User: What surface does this nanobody cover on its target, a bacterial ABM domain-containing protein?

Target: MITVLASITVKDGSMEEFLRIFKENVSAVLAEEGCIEYYPAIDTRTDLPPQIYQENTVTIIEKWQSLAALKAHLATAHMLAYKEATASMLETLSLKILENA

Starting nanobody: EVQLVESGGGVVQPGRSLRLSCAASGFSVSDYGMHWVRQAPGKGLEWIGNILPDGSTNYNPSLKSLVTISRDDSTNTLYLQMNSLRAEDTAIYYCARDWARESTGGLLFLLYWGKGTLVTVSS

Predicted structure:
Amino acid sequence: MITVLASITVKDGSMEEFLRIFKENVSAVLAEEGCIEYYPAIDTRTDLPPQIYQENTVTIIEKWQSLAALKAHLATAHMLAYKEATASMLETLSLKILENA
Amino acid sequence: EVQLVESGGGVVQPGRSLRLSCAASGFSVSDYGMHWVRQAPGKGLEWIGNILPDGSTNYNPSLKSLVTISRDDSTNTLYLQMNSLRAEDTAIYYCARDWARESTGGLLFLLYWGKGTLVTVSS
């Protein structure tokens, strides 16, 4: 089982549109073989110091049955379409690809 | 419309140097991570390196002594300098633009690709 934390920082003013496009793609991703979890999250302000808080950033929380399932996911037509639709909105992407300890 | 057009390929003798160019349009090369990738005959894609918006470069460790990536923002052009070419450097060479301004996701996150330019190193 593979856990993915994808941190996507978008250009200022792009969060609403990015999330709309992302959410339209979620049902197609959840229907993929080997997809266990797939949803977007944003930072929330708390009074718990120290806290890292990142503006304009979506953390995508994912679980996949295998690395092969994750690789297949990234090659799907709906992921290509999503990347094309969001490309102008993005600043950074970073990935953590994780297994149970 | 994003376009990437590689040029400068051709037949070259072993031991020589060659500089490839990638003319970009539809975006500024200083705004996105720009990458060089090659594919030798019968082989998979091999990442060569990139140049980031801040001008810093990263290279495939197996190639870093042989290649230099640079760009000219005024002509919106990416370059690959290759030195001491050998027969194993025969490949189609592609330039590619990242999906994001900067990413760590590897080849699967390169959104726009050129059609490639063939380099043949022949003795």

Advisor: It covers a target strand, E91 to L95, and the neighbouring helical surface, including L74, Y82, K83 and A87. The binder's CDR3 loop pairs with the strand through backbone hydrogen bonds, while its W99, L108, F109 and L111 rest against the helical residues. Numbering is sequential along each chain, not an antibody scheme. All structures and outcomes here are computed estimates, not measurements.

User: Do the binder swaps W99->Q and S103->I make the association less stable?

Advisor: Yes, it is predicted to be less stable, so the starting design remains the incumbent, the best so far. Binder W99 nestles among target Y82, K83, A87, L90 and L93, and binder S103 touches L93. The variant cannot be placed reliably. Losing the large ring plausibly hurts, though isoleucine may contribute.

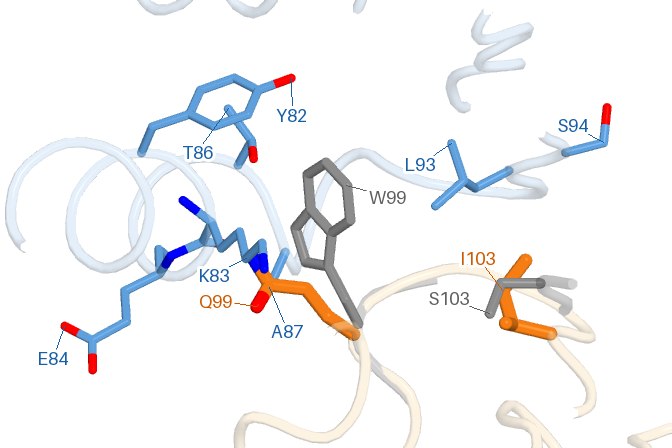
W99->Q and S103->I overlaid on the earlier pose near target Y82, K83 and L93, with old side chains gray, new ones orange and target residues blue. Only one of the repeated predictions is pictured each time, with dashes for its possible hydrogen bonds; only those that persist from model to model count as bonds in the text.

User: What's the verdict on R101->L with S103->A?

Advisor: Unfavourable, with weaker predicted binding. Binder R101 forms a salt bridge with target E91, which leucine cannot do. That is a likely cost, but the new contacts are uncertain.

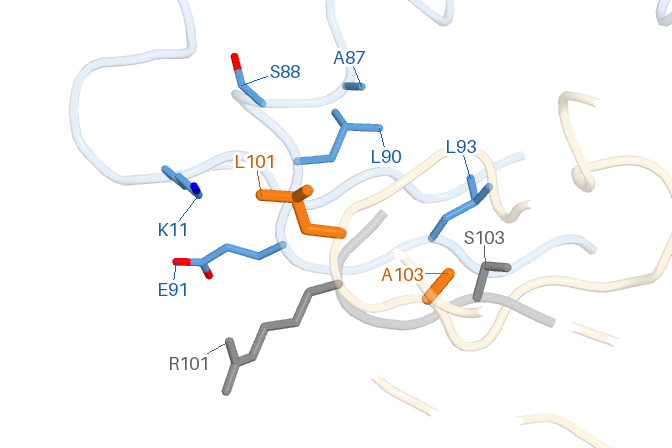
R101->L and S103->A near target K11, E91 and L93.

User: Is binding increased, decreased or unchanged by L108->E with F109->M?

Advisor: About unchanged in the prediction, so the incumbent stays. Like leucine, binder E108 touches target L74 and hydrogen-bonds to K83 through its own backbone. Binder F109 reaches target L74, K83, L93 and L95, whereas methionine keeps only L93, and binder S103 loses its contact. The thinner packing doesn't explain the level result.

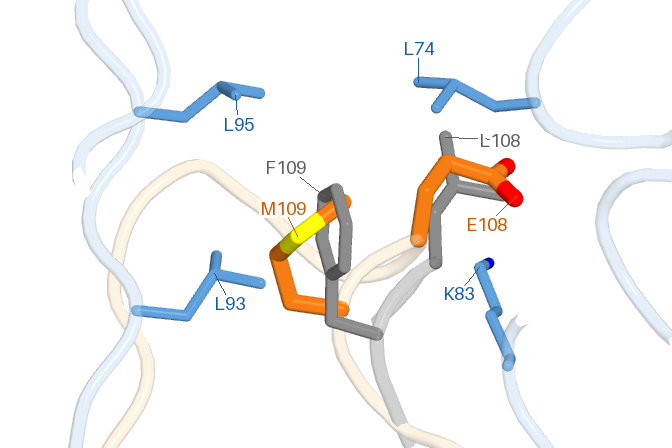
L108->E and F109->M near target L74, K83, L93 and L95.

User: After R101->Y and E102->D, does binding go down?

Advisor: Yes, predicted binding goes down. In the incumbent, this backbone segment pairs with target E91 and L93. The variant has no dependable placement, but tyrosine lacks the positive charge that complements E91, which may matter.

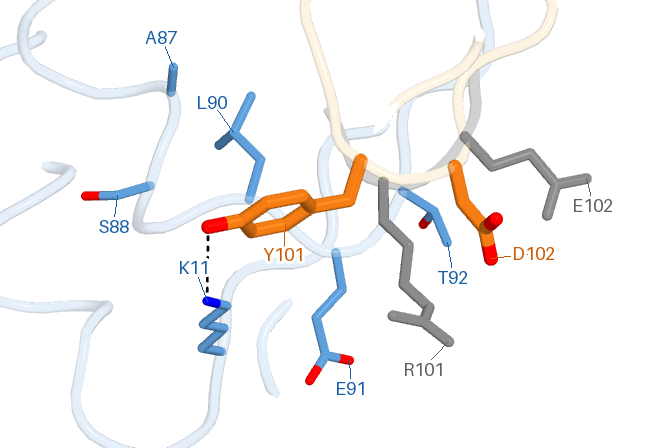
R101->Y and E102->D near target K11, E91 and T92.

User: Would R101->K with E102->Y strengthen the grip?

Advisor: Yes, the modelled grip strengthens, and this variant becomes the incumbent. Lysine preserves the salt bridge to target E91, despite lying near the target's positive K11. Tyrosine keeps the backbone pairing and adds packing against target T92, while binder S103 leaves target L93. The added packing may drive the gain, but neither swap is tested alone.

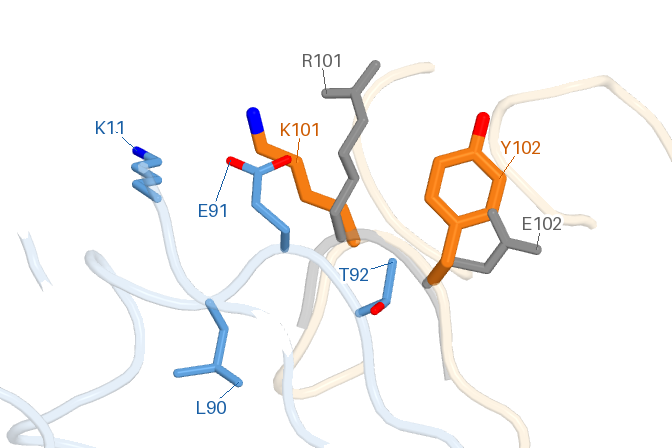
R101->K and E102->Y near target K11, E91 and T92.

User: Do T104->V and G105->A destabilize the complex?

Advisor: Yes, computed stability falls. Binder T104 hydrogen-bonds to the backbone of target L93 and L95, whereas valine, similar in shape but lacking a hydroxyl, only grazes L93. Alanine packs against L93 more than glycine does, but binder W99 loses a contact with target I8. The missing hydrogen bonds probably outweigh the new packing.

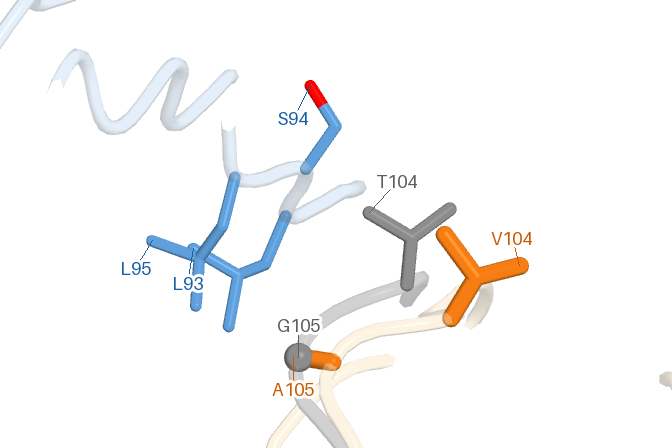
T104->V and G105->A beside target L93, S94 and L95.

User: How do T104->G and G105->R fare?

Advisor: Very unfavourably, with much weaker predicted binding and no trustworthy pose. Glycine removes the hydroxyl and may loosen the backbone paired with target L93, while arginine could crowd the strand.

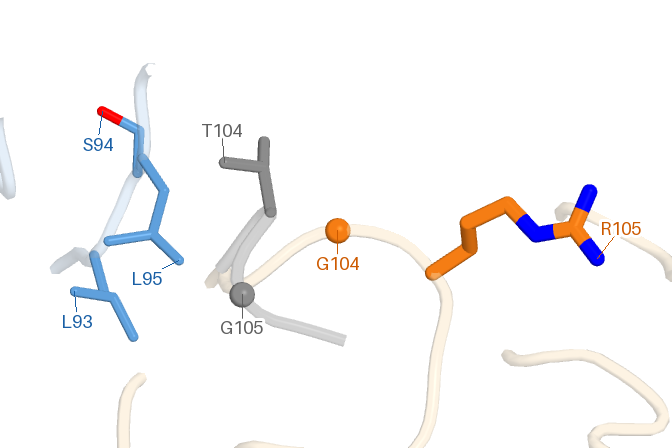
T104->G and G105->R beside target L93, S94 and L95.

User: How would you classify binding after S28->T and L108->P?

Advisor: Increased, by prediction, and both swaps carry forward. Binder position 28, in CDR1, has no lasting target contact before or after. Proline gives up leucine's contact with target K71 but retains the L74 packing and the hydrogen bond to K83. The contacts don't explain the gain, though proline might stiffen the loop in a useful shape.

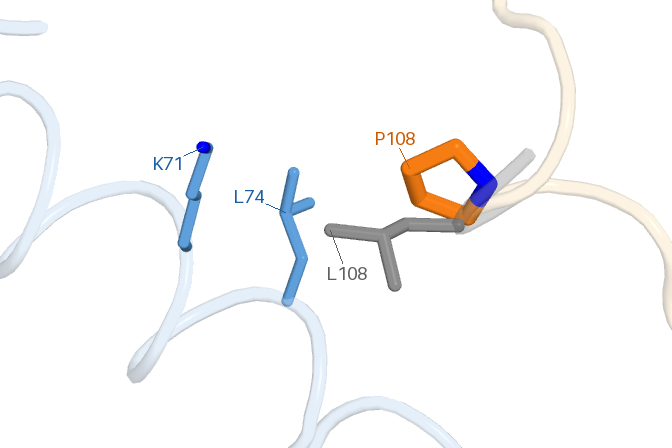
L108->P near target K71 and L74.

User: Does binding drop after T104->E and F109->K?

Advisor: Yes, it is expected to drop sharply. The incumbent's F109 lies against target L74, L93 and L95, a greasy patch that probably suits lysine poorly. Glutamate could also disturb threonine's hydrogen bonds to the strand. The variant's own contacts are unresolved.

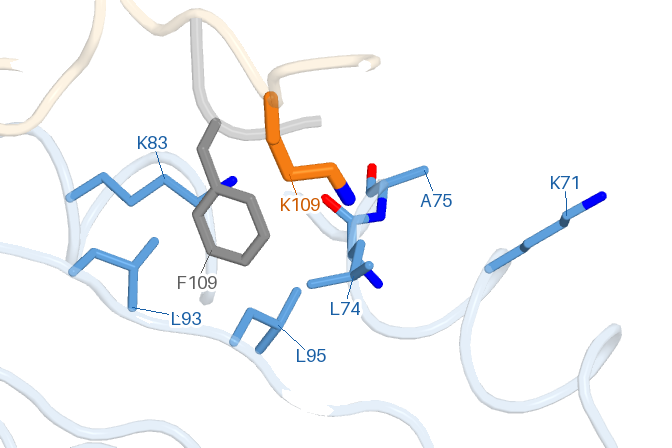
F109->K overlaid on the earlier pose near target L74, L93 and L95.

User: Would N58->D, D98->S and T104->S tighten the hold?

Advisor: Yes, the predicted hold tightens, making this the incumbent. Binder positions 58 and 98 make no persistent target contact in either form. Binder S104 keeps a small hydroxyl side chain and threonine's hydrogen bonds to target L93 and L95. That suggests why serine fits, but leaves the improvement unexplained.

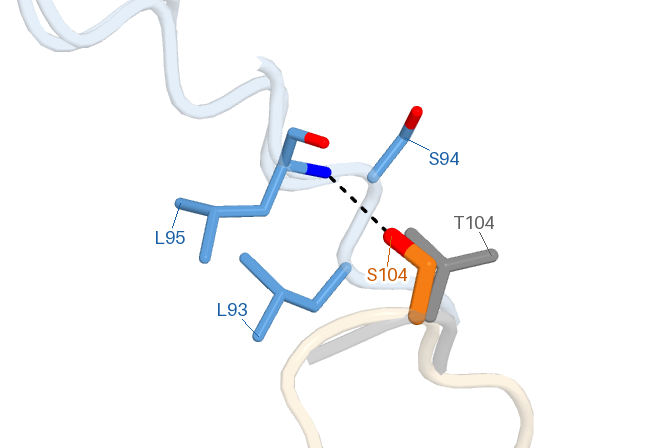
T104->S beside target L93, S94 and L95.

User: Is the association less stable with A100->K and K101->L?

Advisor: Yes, far less stable as modelled, with no clear placement. Binder A100 sits against target L90 and T92, where lysine may be too long. Leucine also forfeits the salt bridge to target E91, and a positive charge one position earlier apparently doesn't compensate.

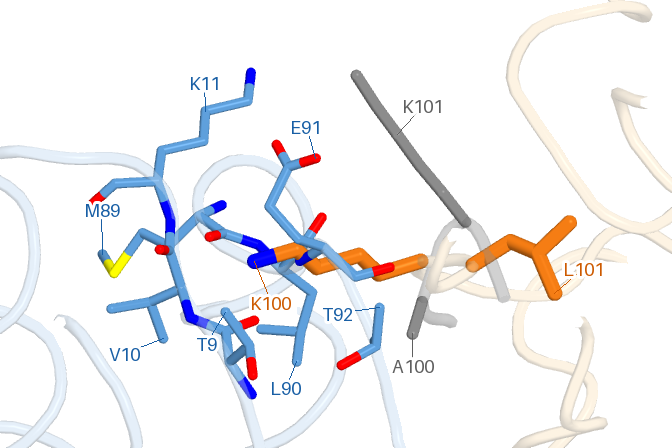
A100->K and K101->L overlaid on the earlier pose near target L90, E91 and T92.

User: What's the verdict on Y32->I with W99->M?

Advisor: Strongly unfavourable for predicted binding. Binder Y32 only brushes target A87, whereas W99 packs broadly and hydrogen-bonds to target T86 and the K83 backbone. Methionine lacks tryptophan's flat ring and NH donor, making it the likelier cause, though the variant's geometry is uncertain.

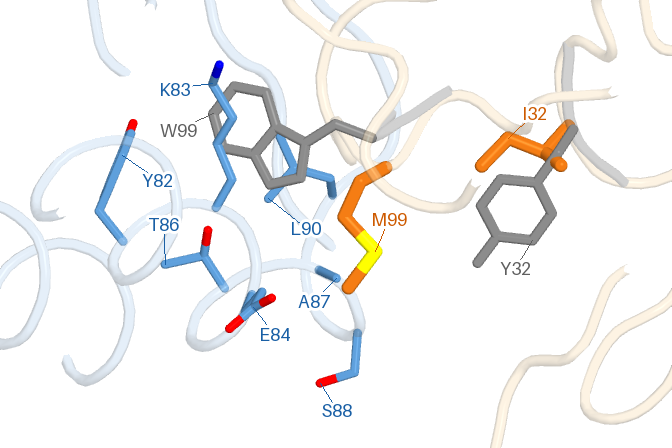
Y32->I and W99->M overlaid on the earlier pose near target K83, T86 and A87.

User: Do Y102->D and P108->Y increase binding, decrease it or leave it unchanged?

Advisor: They decrease predicted binding. Aspartate still touches target T92 but loses the backbone bond to L93, and binder S104 loses its hydrogen bonds to the strand. Binder Y108 keeps proline's contacts and adds target K71, seemingly too little to offset the frayed pairing.

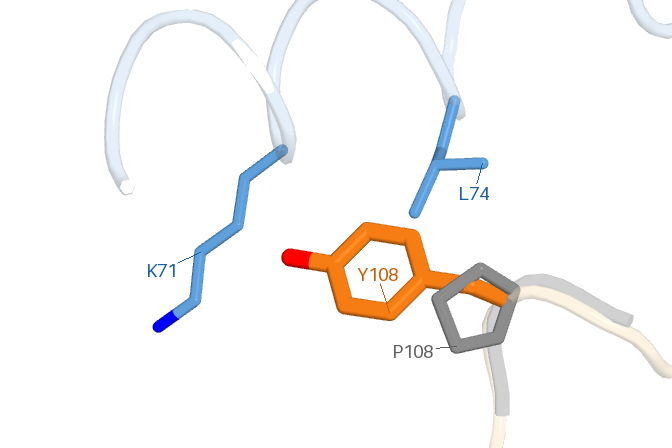
P108->Y near target K71 and L74.

User: With W99->L and K101->N, does binding go down?

Advisor: Yes, computed binding falls steeply, and no reliable pose emerges. Leucine is hydrophobic but cannot reproduce tryptophan's breadth or side-chain hydrogen bonding, and neutral asparagine cannot form a salt bridge with target E91. Either loss could be responsible.

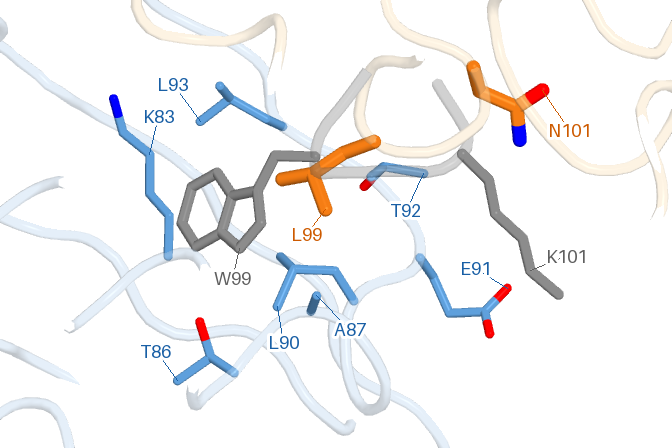
W99->L and K101->N overlaid on the earlier pose near target K83, T86 and E91.

User: Would R97->Y with Y102->W strengthen the grip?

Advisor: No, the predicted grip is far weaker. Binder R97 only skims target A87, and binder Y102 rests on target T92. Tryptophan might be too bulky there, or losing arginine might reshape the loop, but without a credible pose the cause stays open.

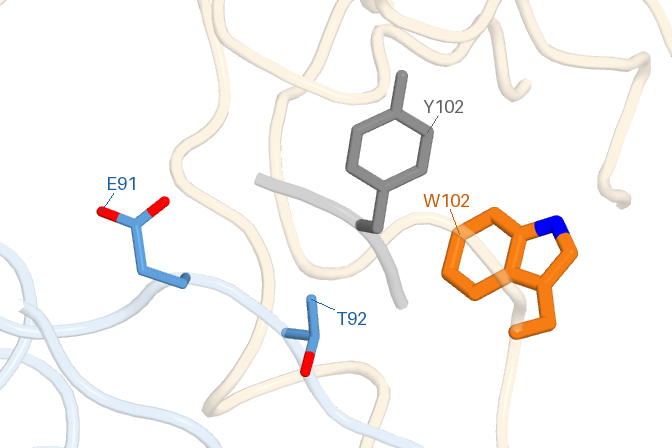
Y102->W overlaid on the earlier pose near target E91 and T92.

User: Do W99->E and K101->N make the complex less stable?

Advisor: Yes, much less stable in the prediction, with the binder's position uncertain. Glutamate would put a charge in tryptophan's largely hydrophobic site by target I8, L90 and L93, while asparagine again removes the charge facing target E91.

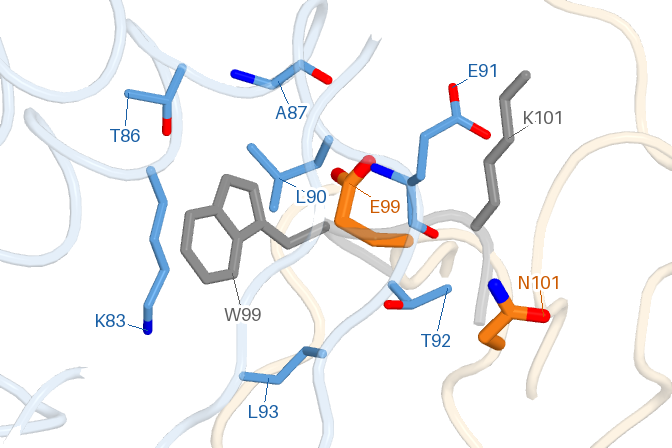
W99->E and K101->N overlaid on the earlier pose near target L90, E91 and L93.

User: Which design is best overall?

Advisor: The incumbent carrying S28->T, N58->D, D98->S, R101->K, E102->Y, T104->S and L108->P. It is predicted to bind far better than the start, with moderate confidence in its interface.

Final nanobody: EVQLVESGGGVVQPGRSLRLSCAASGFTVSDYGMHWVRQAPGKGLEWIGNILPDGSTDYNPSLKSLVTISRDDSTNTLYLQMNSLRAEDTAIYYCARSWAKYSSGGLPFLLYWGKGTLVTVSS

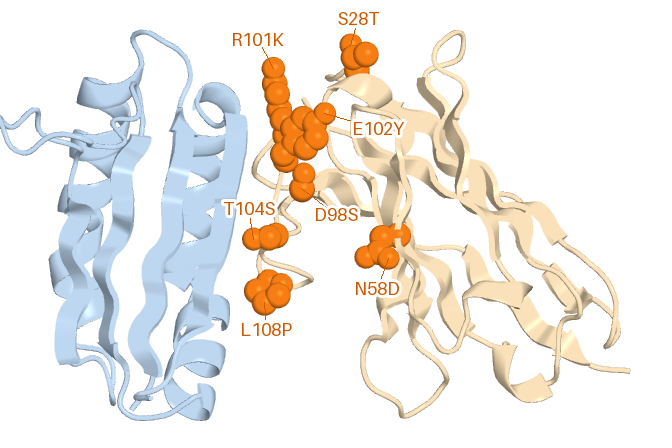
The whole final complex, with the target pale blue, the binder pale orange and side chains that differ from the start as orange spheres.

User: What does this target want from a binder?

Advisor: The predictions favour a CDR3 that pairs with the target's E91 to L95 strand and covers the hydrophobic surface alongside. On the binder, that means tryptophan at 99, a small residue at 100, a positive charge at 101 facing target E91, tyrosine at 102 against target T92, and serine or threonine at 104. Proline suits 108, phenylalanine at 109 covers the target's leucines, though methionine appears tolerable, and binder L111 rests on target K83 and E84.

Because the swaps come in groups, these preferences are inferences. They argue against replacing W99, neutralizing 101, putting a charge at 109, or disturbing the backbone pairing at 102 and 104.